The target is the Holliday junction resolvase RecU from Clostridia, possibly one domain of it: MGNRGRALEDLLEAAFDSDSETCMFRQSNRIVLLRDGRAFPQKGAPVDFVGVVRGVPVVVECKETKANRLPLNKSRFPENEITALQRFSDSGGSSFVVAAFWKHNRIAVFSFRTFKGLMSYRKSVYPEDADVVFPVSKVKKITEVFQLHDNISRQRRNS

The starting design is a 64-residue minibinder: MEEEEIIIGKELAKGLSKEELKELAKKLAEILGDYEIDDEEFEKAYEDFIKNQNKFIVFKLKKK

Here is the predicted structure of the unmutated complex.
């Protein structure tokens, strides 16, 4: 609550750093200075985290809300972000959208496959729309959840 | 606050066989709750999922 809108990213960074079998890099915006002295932010990276989680190539986009639902409008999910998640998945990696629903103390893990499907017909999502939902108190286990989800996804590809 | 609930979403659960769903549920309970779901607990949750058809699977973790 006292932090400036980065609480979920901070929690996930701590979780990734606590897992010795995980190596994740947090992406950040840069400032570009013009010759006339003005400053403006360079366009940020399309996703919040990229790396390897317990042997799995992973990208993560973080969203959070204090409301009961997370709107799926384009200002919250710009096309460059969706394109990046899609390309990473198409290249053999695992793309996730992780949403914190603070009002209910829930972390909701959407694979990009699930998220893309929901975007095709929904205006918003609730925690129970995700693939896996668990209490915020368990967030440090998210690396094992990612690994488990990837294992299942690979089994379904082989059948 | 609320009971510790672990949820497998409706769309993922619908895409899995009963045996795959059981394995997923057992592994999630272990990872997130250090808890082993017995077969009776799973069967009840599965029957509720099949009957209700409009929702997600909720597994309530019980500590012993």
């Amino acid at each position: 609550m006292g932090n400036r809108g980065r609480a979920l990213e901070d929690l996930l960074e701590a979780a990734f750093d606590s897992d010795s079998e995980t190596c994740m890099f947090r992406q950040s915006n840069r400032i570009v200075l013009l010759r006339d002295g003005r400053a403006f932010p360079q366009k940020g990276a399309p996703v919040d985290f990229v790396g390897v989680v317990r042997g799995v190539p992973v990208v993560v986009e973080c969203k959070e809300t204090k409301a009961n639902r997370l709107p799926l409008n384009k200002s919250r999910f710009p096309e460059n972000e969706i394109t990046a998640l899609q390309r990473f998945s198409d290249s053999g990696g695992s793309s996730f959208v992780v949403a914190a629903f603070w009002k209910h103390n829930r972390i909701a893990v959407f694979s990009f496959r699930t998220f893309k499907g929901l975007m095709s017909y929904r205006k918003s999502v609730y925690p129970e729309d995700a693939d896996v939902v668990f209490p915020v108190s368990k967030v440090k286990k998210i690396t094992e959840v990612f690994q488990l989800h990837d294992n299942i996804s690979r089994q379904r590809r082989n059948s | 606050m609320e009971e510790e609930e672990i949820i497998i979403g409706k769309e993922l659960a619908k895409g899995l066989s009963k045996e795959e769903l059981k394995e997923l549920a057992k592994k999630l309970a272990e990872i997130l709750g250090d808890y082993e779901i017995d077969d009776e607990e799973f069967e009840k949750a599965y029957e509720d999922f099949i009957k209700n058809q409009n929702k997600f699977i909720v597994f309530k973790l019980k500590k012993k």

Residues numbered above 100 here are the target's, and the rest are the binder's. The binder's first strand pairs with the target backbone at Ala130, Asp131 and Val133, while Glu5 forms a salt bridge with Arg106. Its first helix lays Leu24, Lys27, Leu28, Ile31 and Leu32 across a largely nonpolar surface including Val132, Phe134, Leu148 and Ile152.

Every structure and binding outcome here comes from computation rather than experiment. Each variant is compared with the template, the best design so far.

Problem. Categorise E4K with L28I: is the pair predicted to enhance affinity, reduce it or leave it alone?

Solution. It is predicted to be affinity-neutral, so the template stays. Isoleucine, an isomer of leucine, keeps helix position 28 against Val132 and Leu148. Loop residue Glu4 only grazes Lys138, so its replacement probably gives up little.

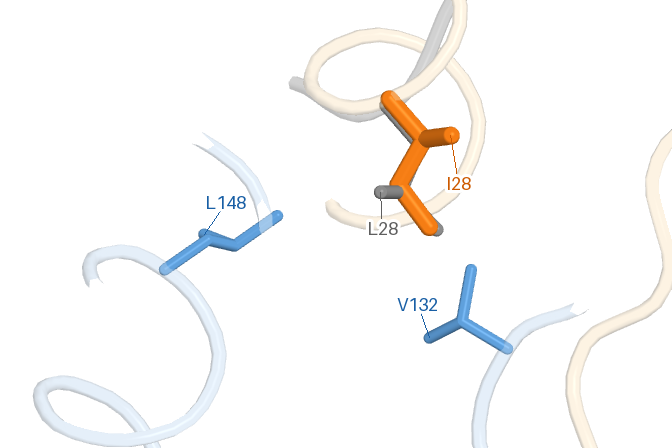
L28I beside target Val132 and Leu148, with the old side chain gray, the new one orange and target residues blue. The close-ups each come from a single predicted structure, whose polar contacts are dashed; the text follows the consensus of the predictions, so the two can differ.

Problem. Is the binder improved by E2S with I6V?

Solution. It appears so: predicted binding improves, and both changes enter the template. Ser2 brushes Arg106, where the loop's glutamate had no steady partner. In the strand, Ile6 skims Val133, while Val6 also skims Phe134 and Pro135. Lys55 replaces Phe56 against Glu128. These light contacts do not clearly explain the gain.

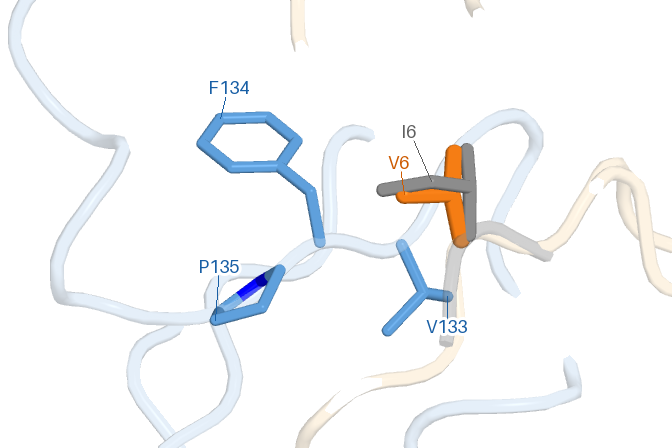
I6V with target Val133, Phe134 and Pro135.

Problem. Does the binder bind better in the model with E3Y and L32E?

Solution. No, far worse, and no reliable complex is predicted. Loop residue Glu3 lies only lightly against His104, Asn105 and Pro135, whereas helix residue Leu32 rests on Phe134 and Lys141. Putting a charge against the aromatic ring is a plausible cause, though Tyr3 may contribute.

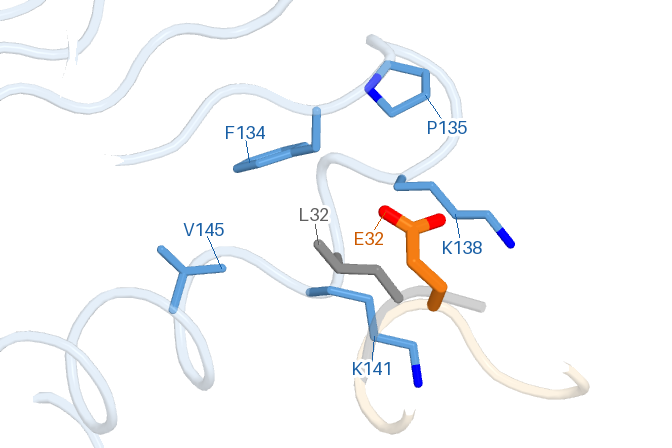
L32E near target Phe134, Lys138, Lys141 and Val145.

Problem. True or false: E5Y with L16Y is expected to favor binding.

Solution. False; the pair is predicted to disfavor it. Tyr5 makes the same faint strand contacts as Glu5, but cannot offer Arg106 a negative charge. Tyr16 settles against Arg156, which the loop's leucine only grazed, while Ile31 loses Lys141. Neither change can be singled out.

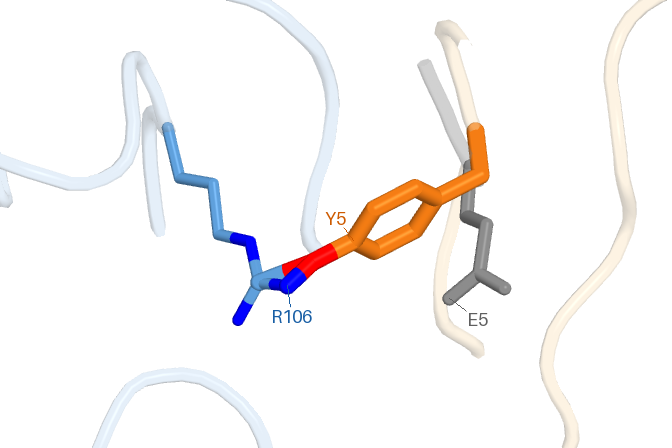
E5Y beside target Arg106.

Problem. Does the variant carrying E5Y and I8E have improved predicted binding?

Solution. No, it declines sharply, and the model cannot place the binder with confidence. Strand residue Ile8 lies lightly against Asp131, so a glutamate there might be repelled. The previous variant still docked with Tyr5, which casts suspicion on I8E without isolating it.

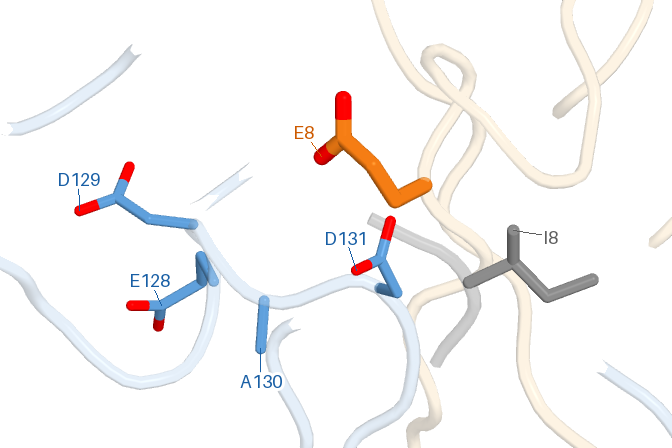
I8E near target Glu128, Asp129, Ala130 and Asp131.

Problem. Do I7E and G15D compromise predicted binding?

Solution. Yes, severely, leaving no trustworthy pose. Ile7 pairs its backbone with Val133 and covers that side chain, a job poorly suited to charged glutamate. Gly15, at the fringe near Arg156, may also give the loop flexibility that aspartate lacks.

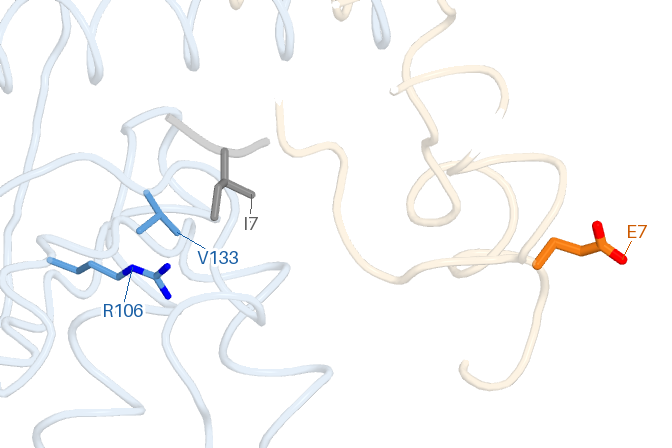
I7E with target Arg106 and Val133, the variant laid onto the earlier design's pose.

Problem. Is L21A with L32F predicted to be affinity-enhancing, affinity-reducing or neutral?

Solution. Affinity-enhancing in the model, and both changes join the template. Helix position 21 has no steady target contact either way. Phe32 keeps leucine's contacts with Phe134 and Lys141, trades a backbone hydrogen bond to Lys138 for packing, and reaches Val145. The larger ring probably fills this patch better, although it is not tested alone. Elsewhere, Leu12 gains Ile152, and the backbones of Glu11 and Leu12 hydrogen-bond to Arg156.

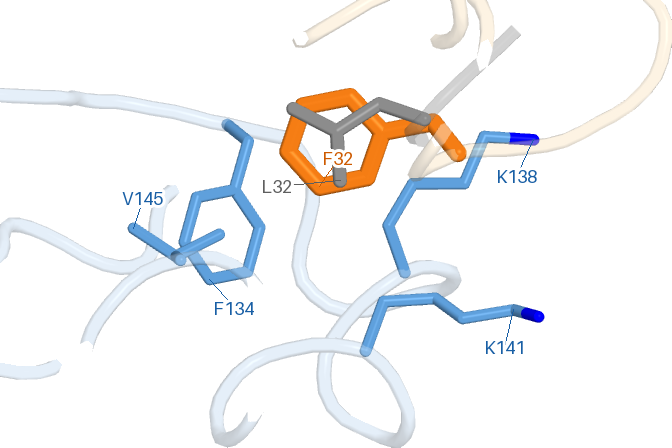
L32F among target Phe134, Lys138, Lys141 and Val145.

Problem. Do L12V and L24V improve the binder?

Solution. It appears not; predicted binding worsens greatly. Loop residue Leu12 touches Asp131, His149 and Ile152 and bonds to Arg156, but Val12 keeps only Asp131. In the helix, Val24 holds Ile152 and loses Leu148. Valine is nonpolar too, but seems too short to span these surfaces.

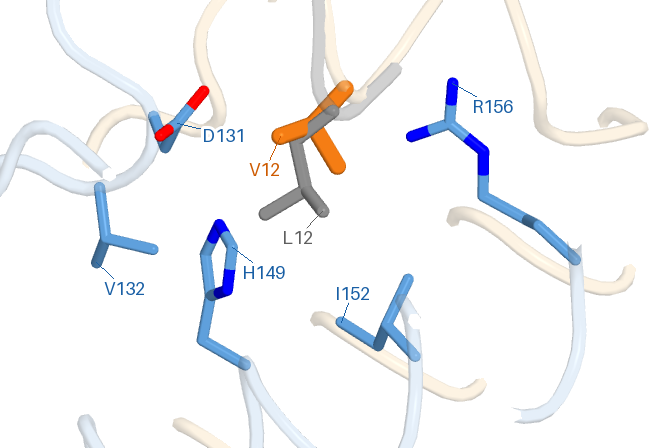
L12V with target Asp131, His149, Ile152 and Arg156.

Problem. Is the target predicted to be bound better with M1W and I7Y?

Solution. No, much worse. Tyr7 preserves the strand pairing and the Val133 contact. At the chain's tip, Trp1 keeps Arg106 and Val133 but swaps methionine's Phe134 for His104 and Pro127. Meanwhile Glu11 and Leu12 lose their bonds to Arg156, and Leu12 leaves Ile152. The bulky rings may disturb the seating of that loop.

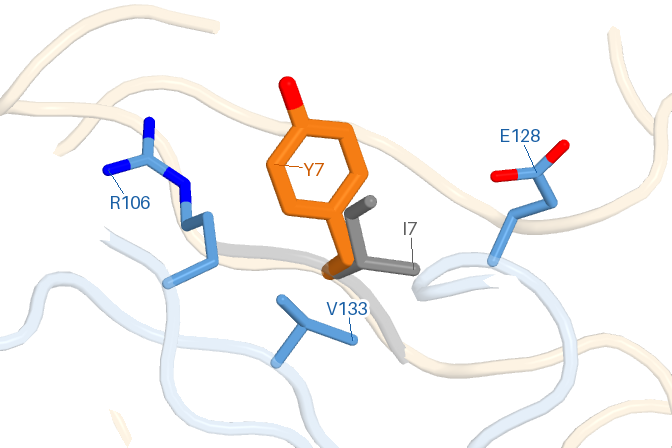
I7Y near target Arg106, Glu128 and Val133.

Problem. True or false: L12V with L28Y would favor binding in the model.

Solution. False; predicted binding is far poorer. Val12 again loses His149 and Ile152, though its backbone still bonds to Arg156. Tyr28 retains Val132 and Leu148 and adds a hydrogen bond to His149, which does not rescue the pair. The recurring loss suggests that position 12 needs leucine's reach.

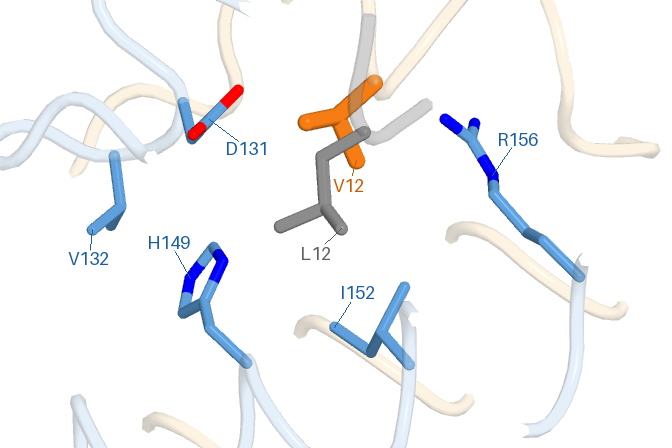
L12V beside target Val132, His149 and Ile152.

Problem. Has predicted binding improved in the variant with M1S and L12F?

Solution. No, it has fallen a long way. Ser1 gives up methionine's hold on Arg106, Val133 and Phe134. Phe12 keeps Asp131 and His149 but loses Ile152 and the Arg156 bond. Shape may therefore matter as much as size at position 12, though the loss at position 1 clouds the comparison.

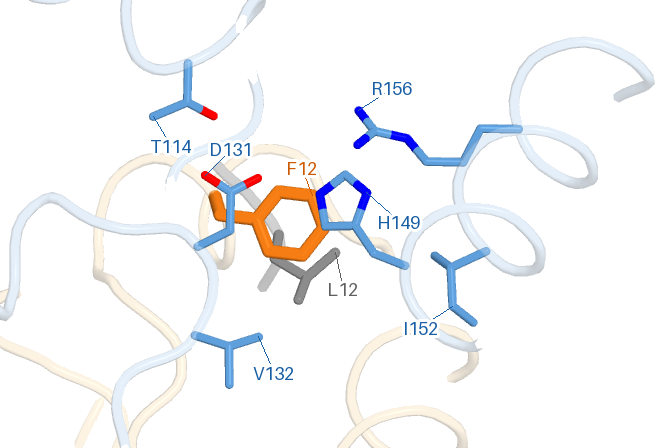
L12F with target Asp131, His149, Ile152 and Arg156.

Problem. Is M1E with L28V expected to compromise binding?

Solution. Yes, heavily. Glu1 finds no lasting partner, even though Arg106 carries the opposite charge. Val28 loses Val132 and only brushes Leu148. Isoleucine kept both earlier, so valine's shorter length is a likelier difficulty than its branching.

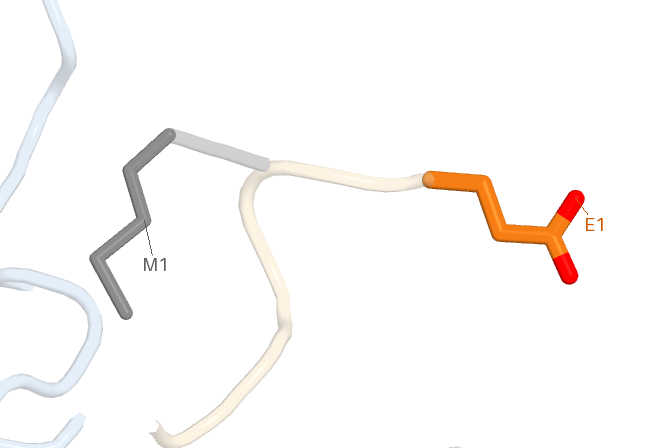
M1E, with the old binder laid onto the new pose and no target residue close enough to draw.

Problem. Categorise the predicted effect of K14N with L61Y on affinity.

Solution. Strongly affinity-reducing in the model. Asn14 loses the loop's backbone bond from Lys14 to Arg156. Tyr61 leans on Pro135 and Lys138, where the loop's leucine only grazed Lys138. The binder shifts, and Leu12 leaves His149 and Ile152. New contacts from Glu11 to Leu118 and Tyr121 apparently cannot compensate.

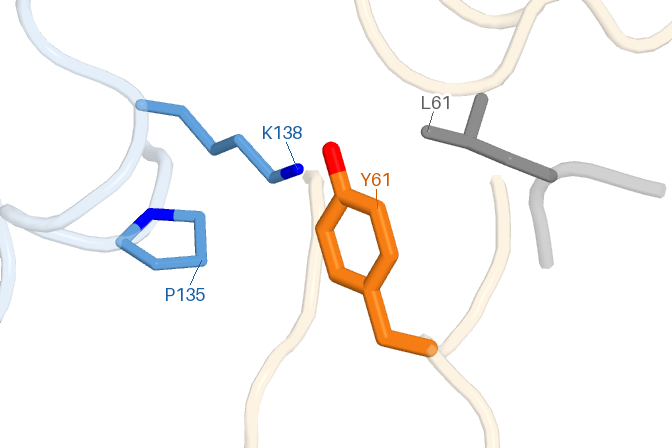
L61Y near target Pro135 and Lys138, the old binder laid onto the new pose.

Problem. Is the binder improved by I7M with F32N?

Solution. Apparently not; predicted binding drops steeply. Met7 keeps the Val133 contacts and adds Glu128. Small, polar Asn32 stays with Lys138 but abandons Phe134, Lys141 and Val145, while Tyr35 loses Lys138 and Ile31 trades Leu148 for Val145. As with glutamate earlier, this suggests that position 32 needs nonpolar bulk.

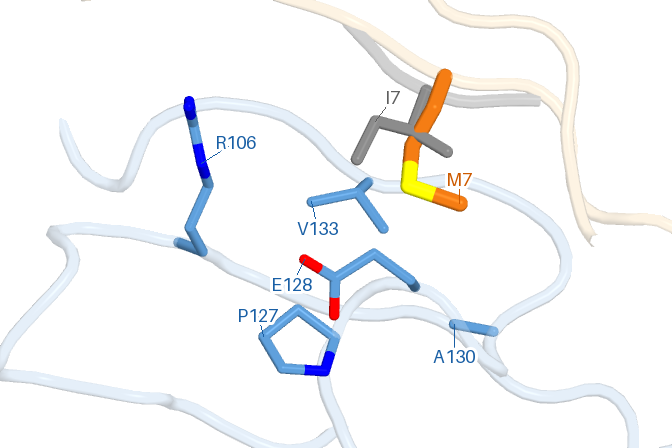
I7M with target Arg106, Glu128 and Val133.

Problem. Does the modelled binder bind better with E3D and L61V?

Solution. No, far worse. Glu3 hydrogen-bonds to Asn105 and Ser137, but the shorter Asp3 reaches only Ser137. Val61 loses leucine's slight touch on Lys138, and Tyr35 lets go of that lysine too. These modest losses only partly explain so large a drop.

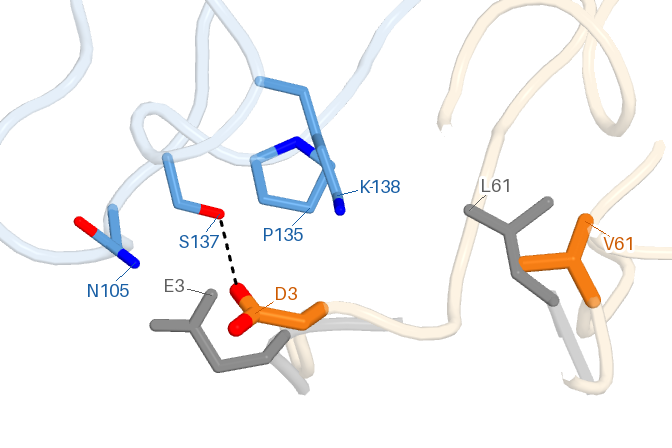
E3D and L61V with target Asn105, Pro135, Ser137 and Lys138.

Problem. True or false: L16Q with I31N would favor predicted binding.

Solution. False; the prediction is far worse, with no dependable placement of the binder. Leu16 only skims Arg156, whereas helix residue Ile31 lies against Leu148, Lys141 and Glu144. Asparagine probably suits that snug position poorly, though Gln16 may share the blame.

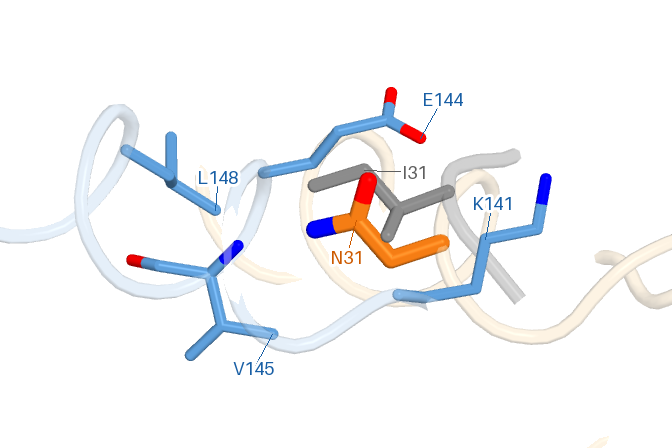
I31N near target Lys141, Glu144, Val145 and Leu148, the variant laid onto the earlier design's pose.

The best design overall carries E2S, I6V, L21A and L32F. It is predicted to bind far better than the start, with a confidently modelled interface: MSEEEVIIGKELAKGLSKEEAKELAKKLAEIFGDYEIDDEEFEKAYEDFIKNQNKFIVFKLKKK

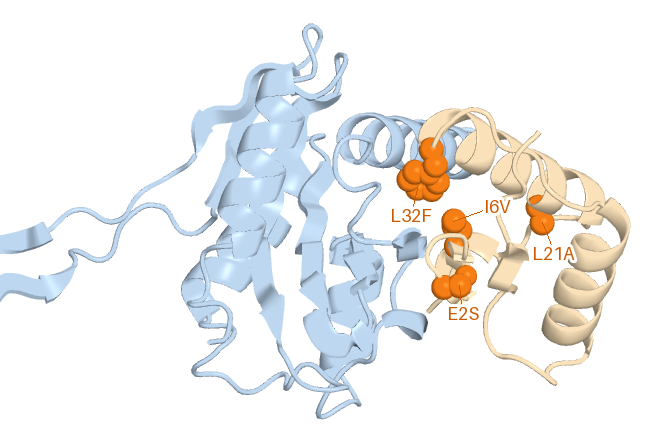
The final complex, with the target pale blue, the binder pale orange and side chains that differ from the start as orange spheres.

Since all changes came in pairs, preferences at single positions are inferences. The predictions favor a strand paired with target Asp131 and Val133, with isoleucine at binder position 7 and methionine at position 1 covering Val133. They favor glutamate at 3 to reach Asn105 and Ser137, leucine at 12 against His149 and Ile152, and a loop backbone that bonds to Arg156. Along the helix they favor leucine at 24, leucine or isoleucine at 28, isoleucine at 31, and phenylalanine at 32 against Phe134 and Val145, with Tyr35 holding Lys138.

They disfavor shortening positions 12, 24 or 28 to valine, placing polar or charged side chains at 1, 7, 31 or 32, and adding an acid at 8 beside Asp131. Extra aromatic bulk belongs to a predicted improvement only at position 32; elsewhere, new contacts do not make up for losing the established fit.